# Reading a nanobody interface on a cupin protein

The target is a cupin type-2 domain-containing protein from an unclassified Candidatus Rokubacteria bacterium, and the sequence here may be just one domain of it.

Target sequence: MKWQVGQVLKSIEHRGGRVSLHFRHRDLEVMVVEVEGGSSLVDPSLWGRSSWHLVLQGQAAFHLGNTRWELLPEESVTVDSSTPYTIVNLSPERLRLLSIVRGGSPEVEGR

Starting nanobody (VHH): EVQLVESGGGVVQPGGSLRLSCVASRISFRLYVMAWYRQTPGNQRDWLATIPETGRGYYADSVKGRFTVSRDNAKNTVYLQMNSLRPEDTALYYCRDLVNQYWGQGTLVTVSS

The predicted pose of the binder on its target:
């Protein structure tokens, strides 16, 4: 089945960005995260979940406590922590990330 | 609570230059990825420029070539150098901490003949 741009399961608007859910199976979610030029995104629902983020467009900075990563298109980062983090758009164009998010379930914490 | 404090606003003639500064109210608070915005009455705040800790500036098309963002990490200060100012640049200018999502109070820039 083909999913076109704009066909999403749900979308959450944030100040400066949007998180669109494209696919869900069990505890696995595939999202597109968008951040406007010169803005940043904080989405607490992502914290405590394992995630992988690939830059599709724009330039990103991920800030997790004292750790930071700057990402160009086709670069990615893994976040496997409950540490709060901010996604910053370093570019004038809209930042777009392909984000794969998993878990955050009590069973992962209970191991 | 940390406040961001902008300074350097004022009245300048068209074609003139002005340098804005942004500092944190507490000396121990480090500035990370910082941005400059401006706002005219009745409009949304417009993004102008962003500077991460590395010091590489990123710019909106509307100000590219006229404005330069810079920083002095030893002074924990971020700057916006504005050149070739136009009446359309008249606005309240804000700095913002994009990591912690704090806003400054704003400094007024008026460009008039």
């Amino acid at each position: 089945m083909k999913w076109q741009v704009g066909q999403v399961l749900k979308s959450i608007e944030h100040r400066g960005g949007r998180v669109s859910l494209h696919f869900r199976h069990r505890d696995l979610e595939v999202m597109v995260v968008e951040v406007e030029g010169g803005s940043s995104l904080v989405d607490p629902s992502l914290w405590g979940r394992s995630s992988w983020h690939l830059v599709l467009q724009g330039q990103a900075a991920f800030h997790l406590g004292n750790t930071r990563w700057e990402l160009l298109p086709e670069e990615s980062v893994t976040v496997d922590s409950s540490t709060p983090y901010t996604i910053v758009n370093l570019s004038p164009e809209r930042l777009r990330l392909l984000s794969i998010v998993r878990g955050g379930s009590p069973e992962v914490e209970g191991r | 609570e940390v406040q961001l404090v902008e300074s350097g606003g004022g009245v300048v003639q068209p074609g003139g230059s002005l340098r804005l500064s942004c500092v944190a109210s507490r000396i121990s608070f480090r500035l990370y990825v910082m941005a400059w915005y401006r706002q005219t009455p009745g409009n949304q705040r417009d993004w102008l420029a962003t500077i991460p800790e590395t010091g590489r500036g990123y710019y909106a098309d509307s100000v590219k070539g006229r404005f330069t963002v810079s920083r002095d990490n030893a002074k924990n200060t971020v700057y916006l150098q504005m050149n070739s100012l136009r009446p359309e640049d008249t606005a309240l200018y804000y700095c913002r901490d994009l990591v912690n999502q704090y806003w400054g109070q704003g400094t007024l820039v008026t460009v008039s003949s």

Residues are numbered sequentially along each chain, not by an antibody scheme. The target's site combines strand residues (Ser40 to Val42, His63, Arg68, Thr86, Val88) with loop residues (Gly37 to Ser39, Gly65, Asn66, Leu90 to Pro92).

All structures and outcomes here come from a prediction model, so real binding may differ. Every substitution is in the nanobody, and each mutant is compared with its parent, the best design up to that point.

## The CDR2 flank

What happens when Arg56 goes to His and Tyr59 to Lys? In CDR2, Arg56 has no lasting target contact, and Tyr59 only grazes target Pro92.

Prediction: The mutant is expected to be a much weaker binder. It cannot be placed reliably on the target, and such sparse original contacts do not explain why.

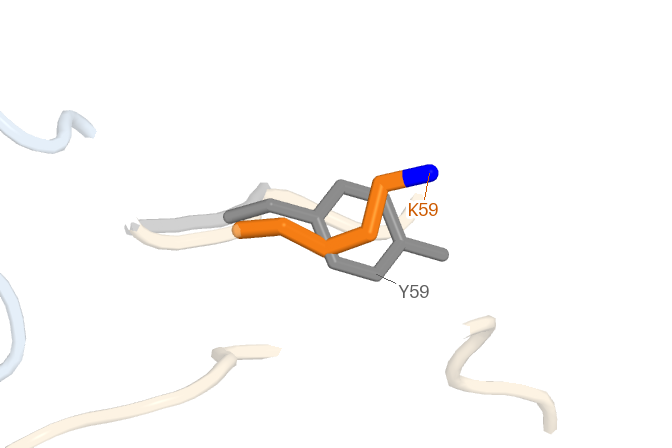
Tyr59 to Lys on the parent's pose, with the old side chain gray, the new one orange and no target residue (blue in other close-ups) near enough to draw. The close-ups each come from a single predicted structure, whose polar contacts are dashed; the text goes by what most predictions agree on, which may be fewer bonds.

How about Arg56 to Gly with Tyr58 to His? Of these, only Tyr58 touches the target, resting against its Leu90.

Prediction: A much weaker binder is expected, with no dependable pose. Polar histidine may suit the leucine poorly, or glycine may loosen CDR2; the effects cannot be separated.

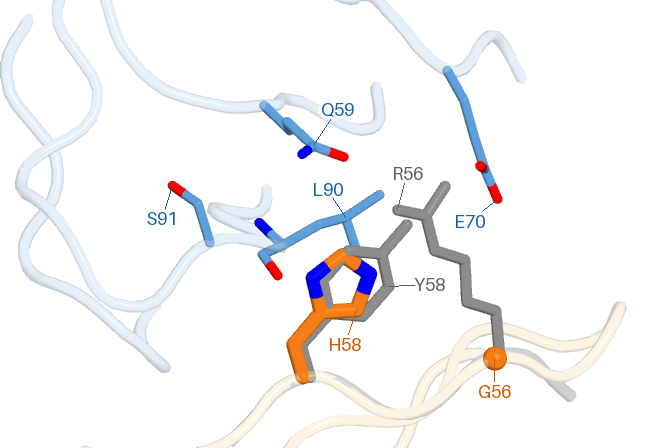
Tyr58 to His and Arg56 to Gly on the parent's pose, with target Gln59, Glu70, Leu90 and Ser91.

## CDR3 along the target's strands

Leu98 lies against target Ser39 and Val88, and its backbone hydrogen-bonds to target Ser40. What does Leu98 to Ile do?

Prediction: This isomer is expected to bind much more weakly, and its placement becomes uncertain. Isoleucine branches right beside the backbone, which may disturb that hydrogen bond.

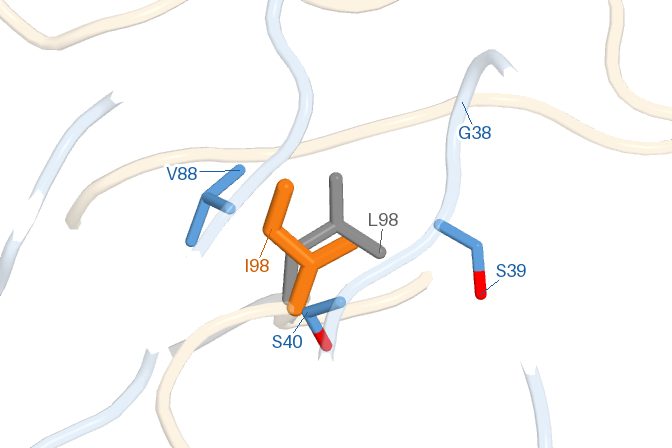
Leu98 to Ile on the parent's pose, with target Gly38, Ser39, Ser40 and Val88.

Nearby, Gln101 hydrogen-bonds to target Ser40. What follows from Gln101 to Val?

Prediction: Expect a much weaker binder, without a settled pose. Valine's side chain is shorter and cannot hydrogen-bond, so the link to the serine probably matters.

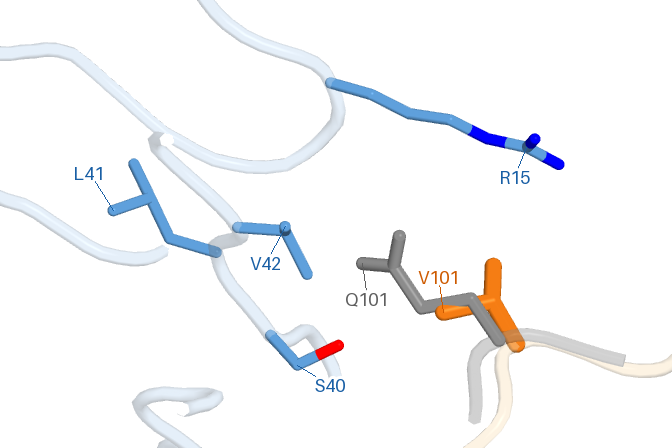
Gln101 to Val, with target Arg15, Ser40, Leu41 and Val42.

## CDR2 and CDR1 across the site

Thr50 in CDR2 brushes target Gly38 and Leu90. How does Thr50 to Ile fare?

Prediction: The mutant is expected to be a much weaker binder, and no trustworthy pose emerges. A light contact need not mean spare room: isoleucine may be too bulky here.

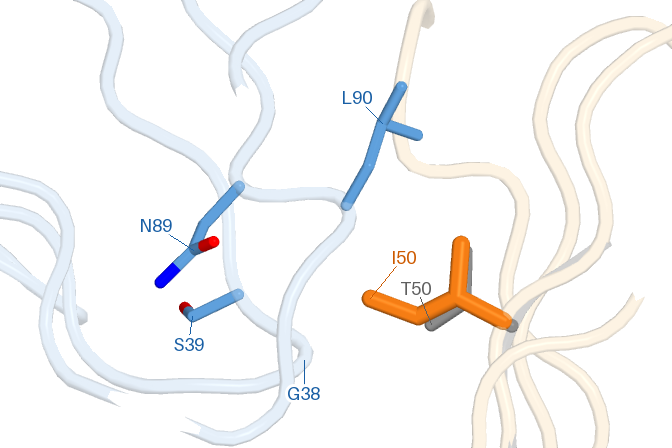
Thr50 to Ile on the parent's pose, with target Gly38, Ser39, Asn89 and Leu90.

Thr54, also in CDR2, just reaches target Glu70. What about Thr54 to Arg?

Prediction: A weaker binder is expected, again with an uncertain pose. Arginine could in principle pair with the glutamate, but its length or the like charge of target Arg68 may count against it.

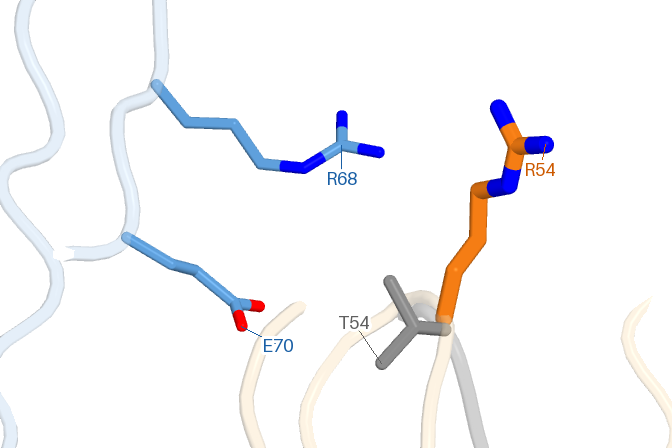
Thr54 to Arg on the parent's pose, with target Arg68 and Glu70.

Val33 in CDR1 sits against target His63 and Val88. What is the effect of Val33 to Leu?

Prediction: This mutant is expected to be a weaker binder and lacks a clear placement. Both side chains are hydrophobic, so leucine's extra reach is the likely problem.

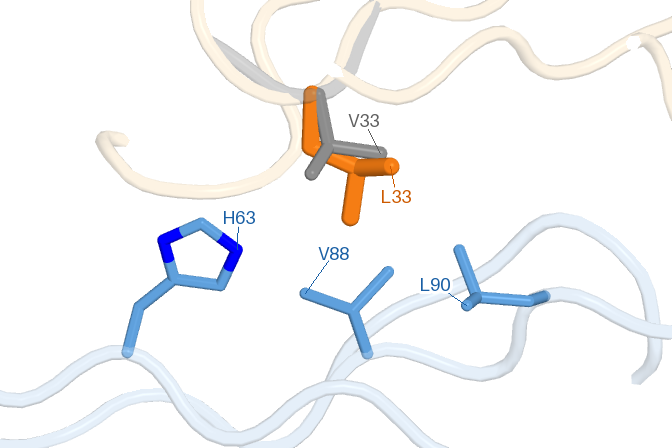
Val33 to Leu on the parent's pose, with target His63, Val88 and Leu90.

What if CDR1 takes Phe29 to Tyr and Tyr32 to Trp? Phe29 makes no consistent target contact, while Tyr32 skims target His63 and Asn66.

Prediction: The pair is expected to give a stronger binder, which becomes the parent. Trp32 lies against target His63, Asn66 and Arg68, while Tyr29 stays out of contact. A broad indole ring suits such flat polar groups and plausibly helps, though neither substitution is tested alone.

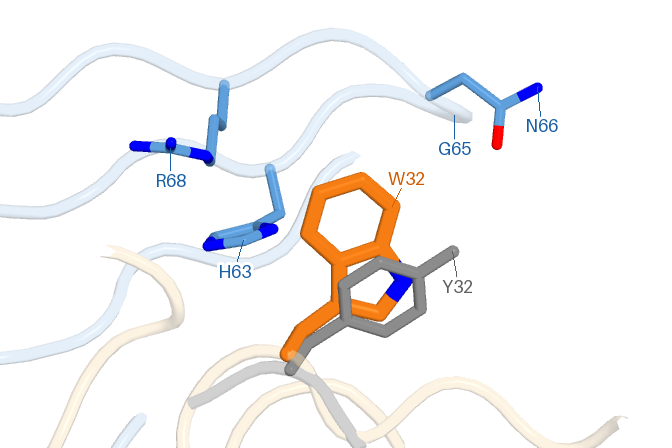
Tyr32 to Trp, with target His63, Gly65, Asn66 and Arg68.

## Facing the target's Leu90 loop

Tyr58 leans on target Leu90. What does Tyr58 to Phe, which removes only a hydroxyl, do?

Prediction: A stronger binder is expected, and Phe58 is carried forward. Its ring meets target Leu90, Ser91 and Pro92, and binder Val33 now reaches Leu90 too. A wholly nonpolar side chain seems to settle better against this loop.

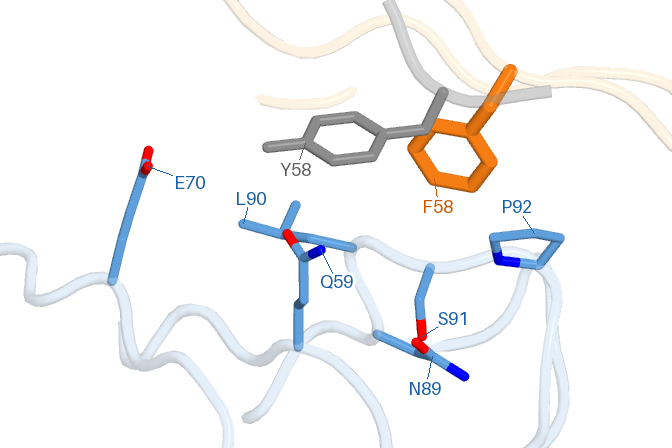
Tyr58 to Phe, with target Gln59, Glu70, Asn89, Leu90, Ser91 and Pro92.

What about Thr54 to Ser with Phe58 to Leu? Thr54 now has no regular target contact, and Phe58 covers target Leu90 to Pro92.

Prediction: This mutant is expected to be a stronger binder, so both substitutions stay. Leu58 touches target Leu90 and Ser91, while Ser54 makes no lasting contact. An aromatic ring appears unnecessary at 58, but the credit cannot be divided.

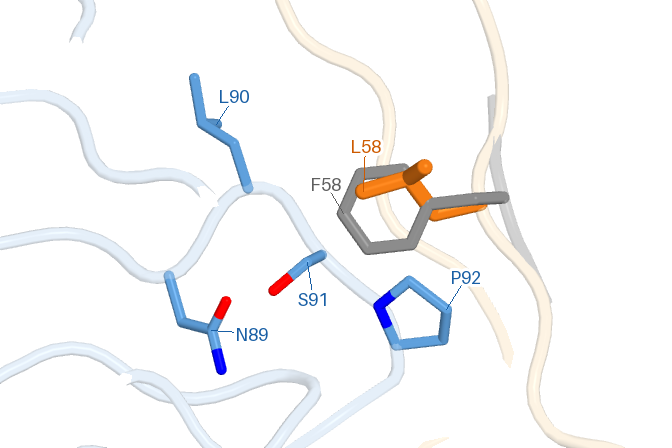
Phe58 to Leu, with target Asn89, Leu90, Ser91 and Pro92.

Leu58 rests on target Leu90 and Ser91. What happens with Leu58 to Val?

Prediction: Valine is expected to make a stronger binder, the new parent. Its contacts shift to target Ser91 and Pro92, and binder Glu53 regains a salt bridge to target Arg68 seen in the starting design. The compact side chain may let CDR2 seat more comfortably.

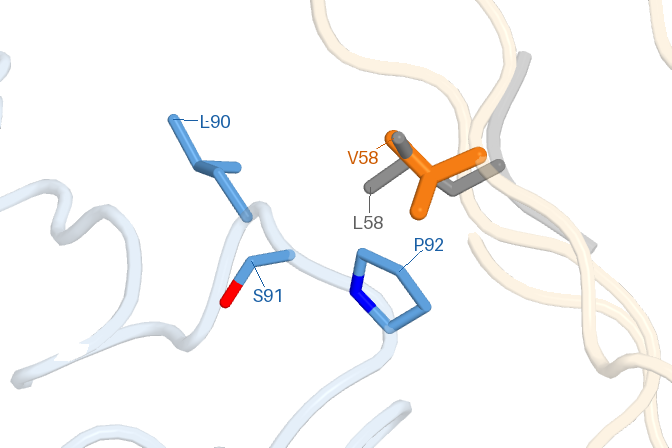
Leu58 to Val, with target Leu90, Ser91 and Pro92.

## Across the three CDRs

Arg30 in CDR1 sits near target Arg68, positive beside positive. What does Arg30 to Glu do?

Prediction: The mutant is expected to be a weaker binder. Glu30 forms no lasting target contact, so no salt bridge replaces the like-charge pairing. The contacts leave the loss unexplained.

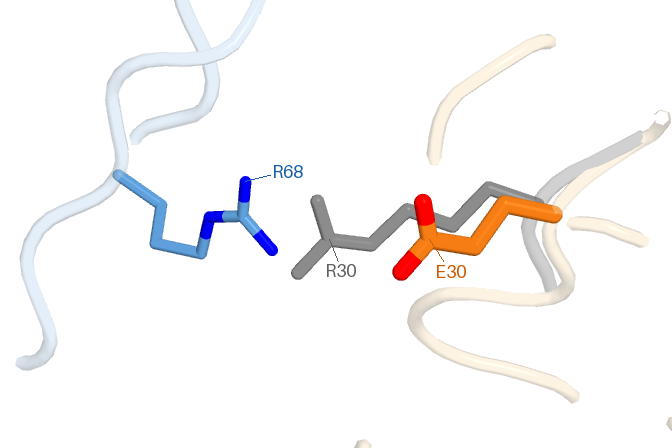
Arg30 to Glu, with target Arg68.

Val99 in CDR3 touches target His63, and its backbone hydrogen-bonds to target Thr86. How does Val99 to Gln fare?

Prediction: Expect a much weaker binder, with no reliable pose. Valine favors an extended backbone and offers a compact nonpolar surface; flexible, polar glutamine may give up both advantages.

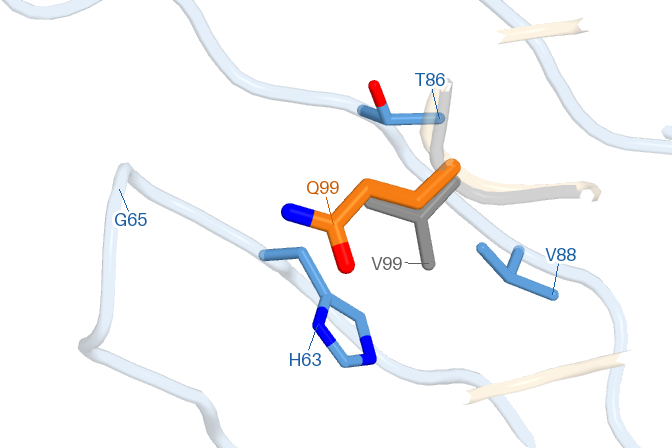
Val99 to Gln on the parent's pose, with target His63, Gly65, Thr86 and Val88.

What if Trp32 goes to Tyr and Val58 to Tyr, restoring their starting residues? Trp32 spans target His63, Asn66 and Arg68, and Val58 meets target Ser91 and Pro92.

Prediction: A much weaker binder is expected. Tyr32 retains only His63, Tyr58 lies against target Gln59 and Leu90 instead, and binder Val33 loses Leu90. Either substitution, or both, may be responsible.

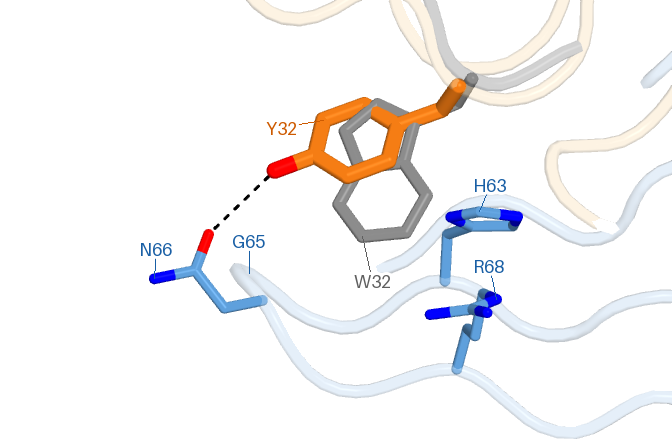
Trp32 to Tyr, with target His63, Gly65, Asn66 and Arg68.

How about Thr50 to Tyr with Leu98 to Ile? Thr50 grazes target Gly38, while Leu98 contacts target Gly38, Ser39 and Val88 and bonds to Ser40 through its backbone.

Prediction: The combination is expected to bind much more weakly and cannot be positioned with confidence. Ile98 alone fared badly earlier, so Tyr50's share is unknown, although crowding there is plausible.

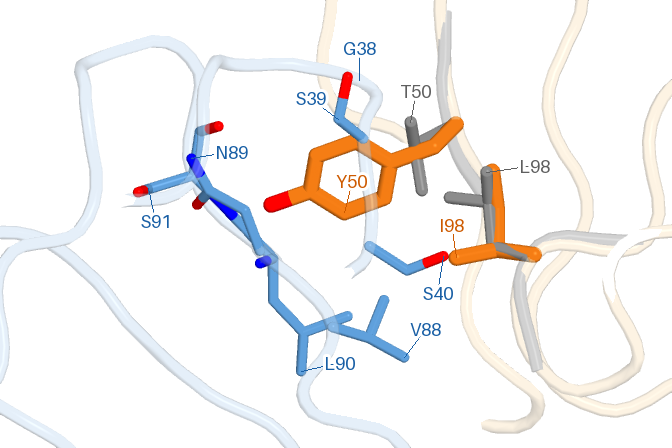
Leu98 to Ile and Thr50 to Tyr on the parent's pose, with target Gly38 to Ser40 and Val88 to Ser91.

What comes of Leu31 to Ile with Val58 to Tyr? Leu31 in CDR1 has no persistent target contact, and Val58 sits against target Ser91 and Pro92.

Prediction: This mutant is expected to be a much weaker binder. Ile31 stays out of contact, and Tyr58 meets only target Leu90. Binder Val33 trades target Leu90 for His63, and binder Leu98 loses target Gly38. Tyr58 is the likelier cause, perhaps by shifting the interface, but it is not isolated here.

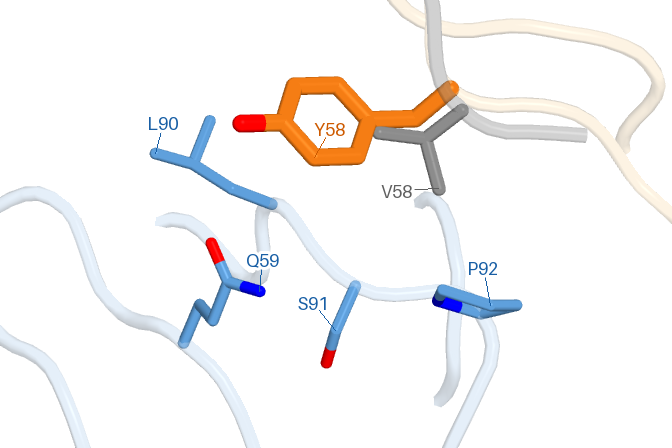
Val58 to Tyr, with target Gln59, Leu90, Ser91 and Pro92.

## The whole interface

The best design is the mutant that introduced Val58. It carries Phe29 to Tyr, Tyr32 to Trp, Thr54 to Ser and Tyr58 to Val, has a confidently modelled interface, and is expected to be a much stronger binder than the starting nanobody.

Final sequence: EVQLVESGGGVVQPGGSLRLSCVASRISYRLWVMAWYRQTPGNQRDWLATIPESGRGVYADSVKGRFTVSRDNAKNTVYLQMNSLRPEDTALYYCRDLVNQYWGQGTLVTVSS

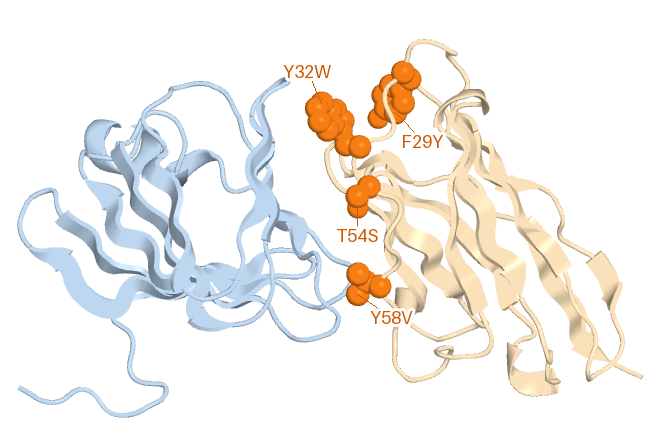
The final complex, target pale blue and binder pale orange, with side chains that differ from the start as orange spheres.

The predictions favor keeping CDR3 intact, with binder Leu98 and Val99 forming backbone hydrogen bonds to target Ser40 and Thr86, and polar Gln101 also bonding to Ser40. They favor compact hydrophobic residues at binder position 33, against target Val88 and Leu90, and at 58, against target Ser91 and Pro92. A broad aromatic at binder position 32 probably suits target His63, Asn66 and Arg68.

Binder Glu53 pairs with target Arg68, while framework Tyr37 and Trp47 engage the target's Gly38 loop. These three are never varied, so their importance is inferred from contacts alone.

In the binder, the predictions argue against extra bulk at 33, 50 and 54, isoleucine at 98, glutamine at 99, valine at 101 and tyrosine at 58. They also favor leaving Arg30 in place, despite its like-charged neighbor on the target.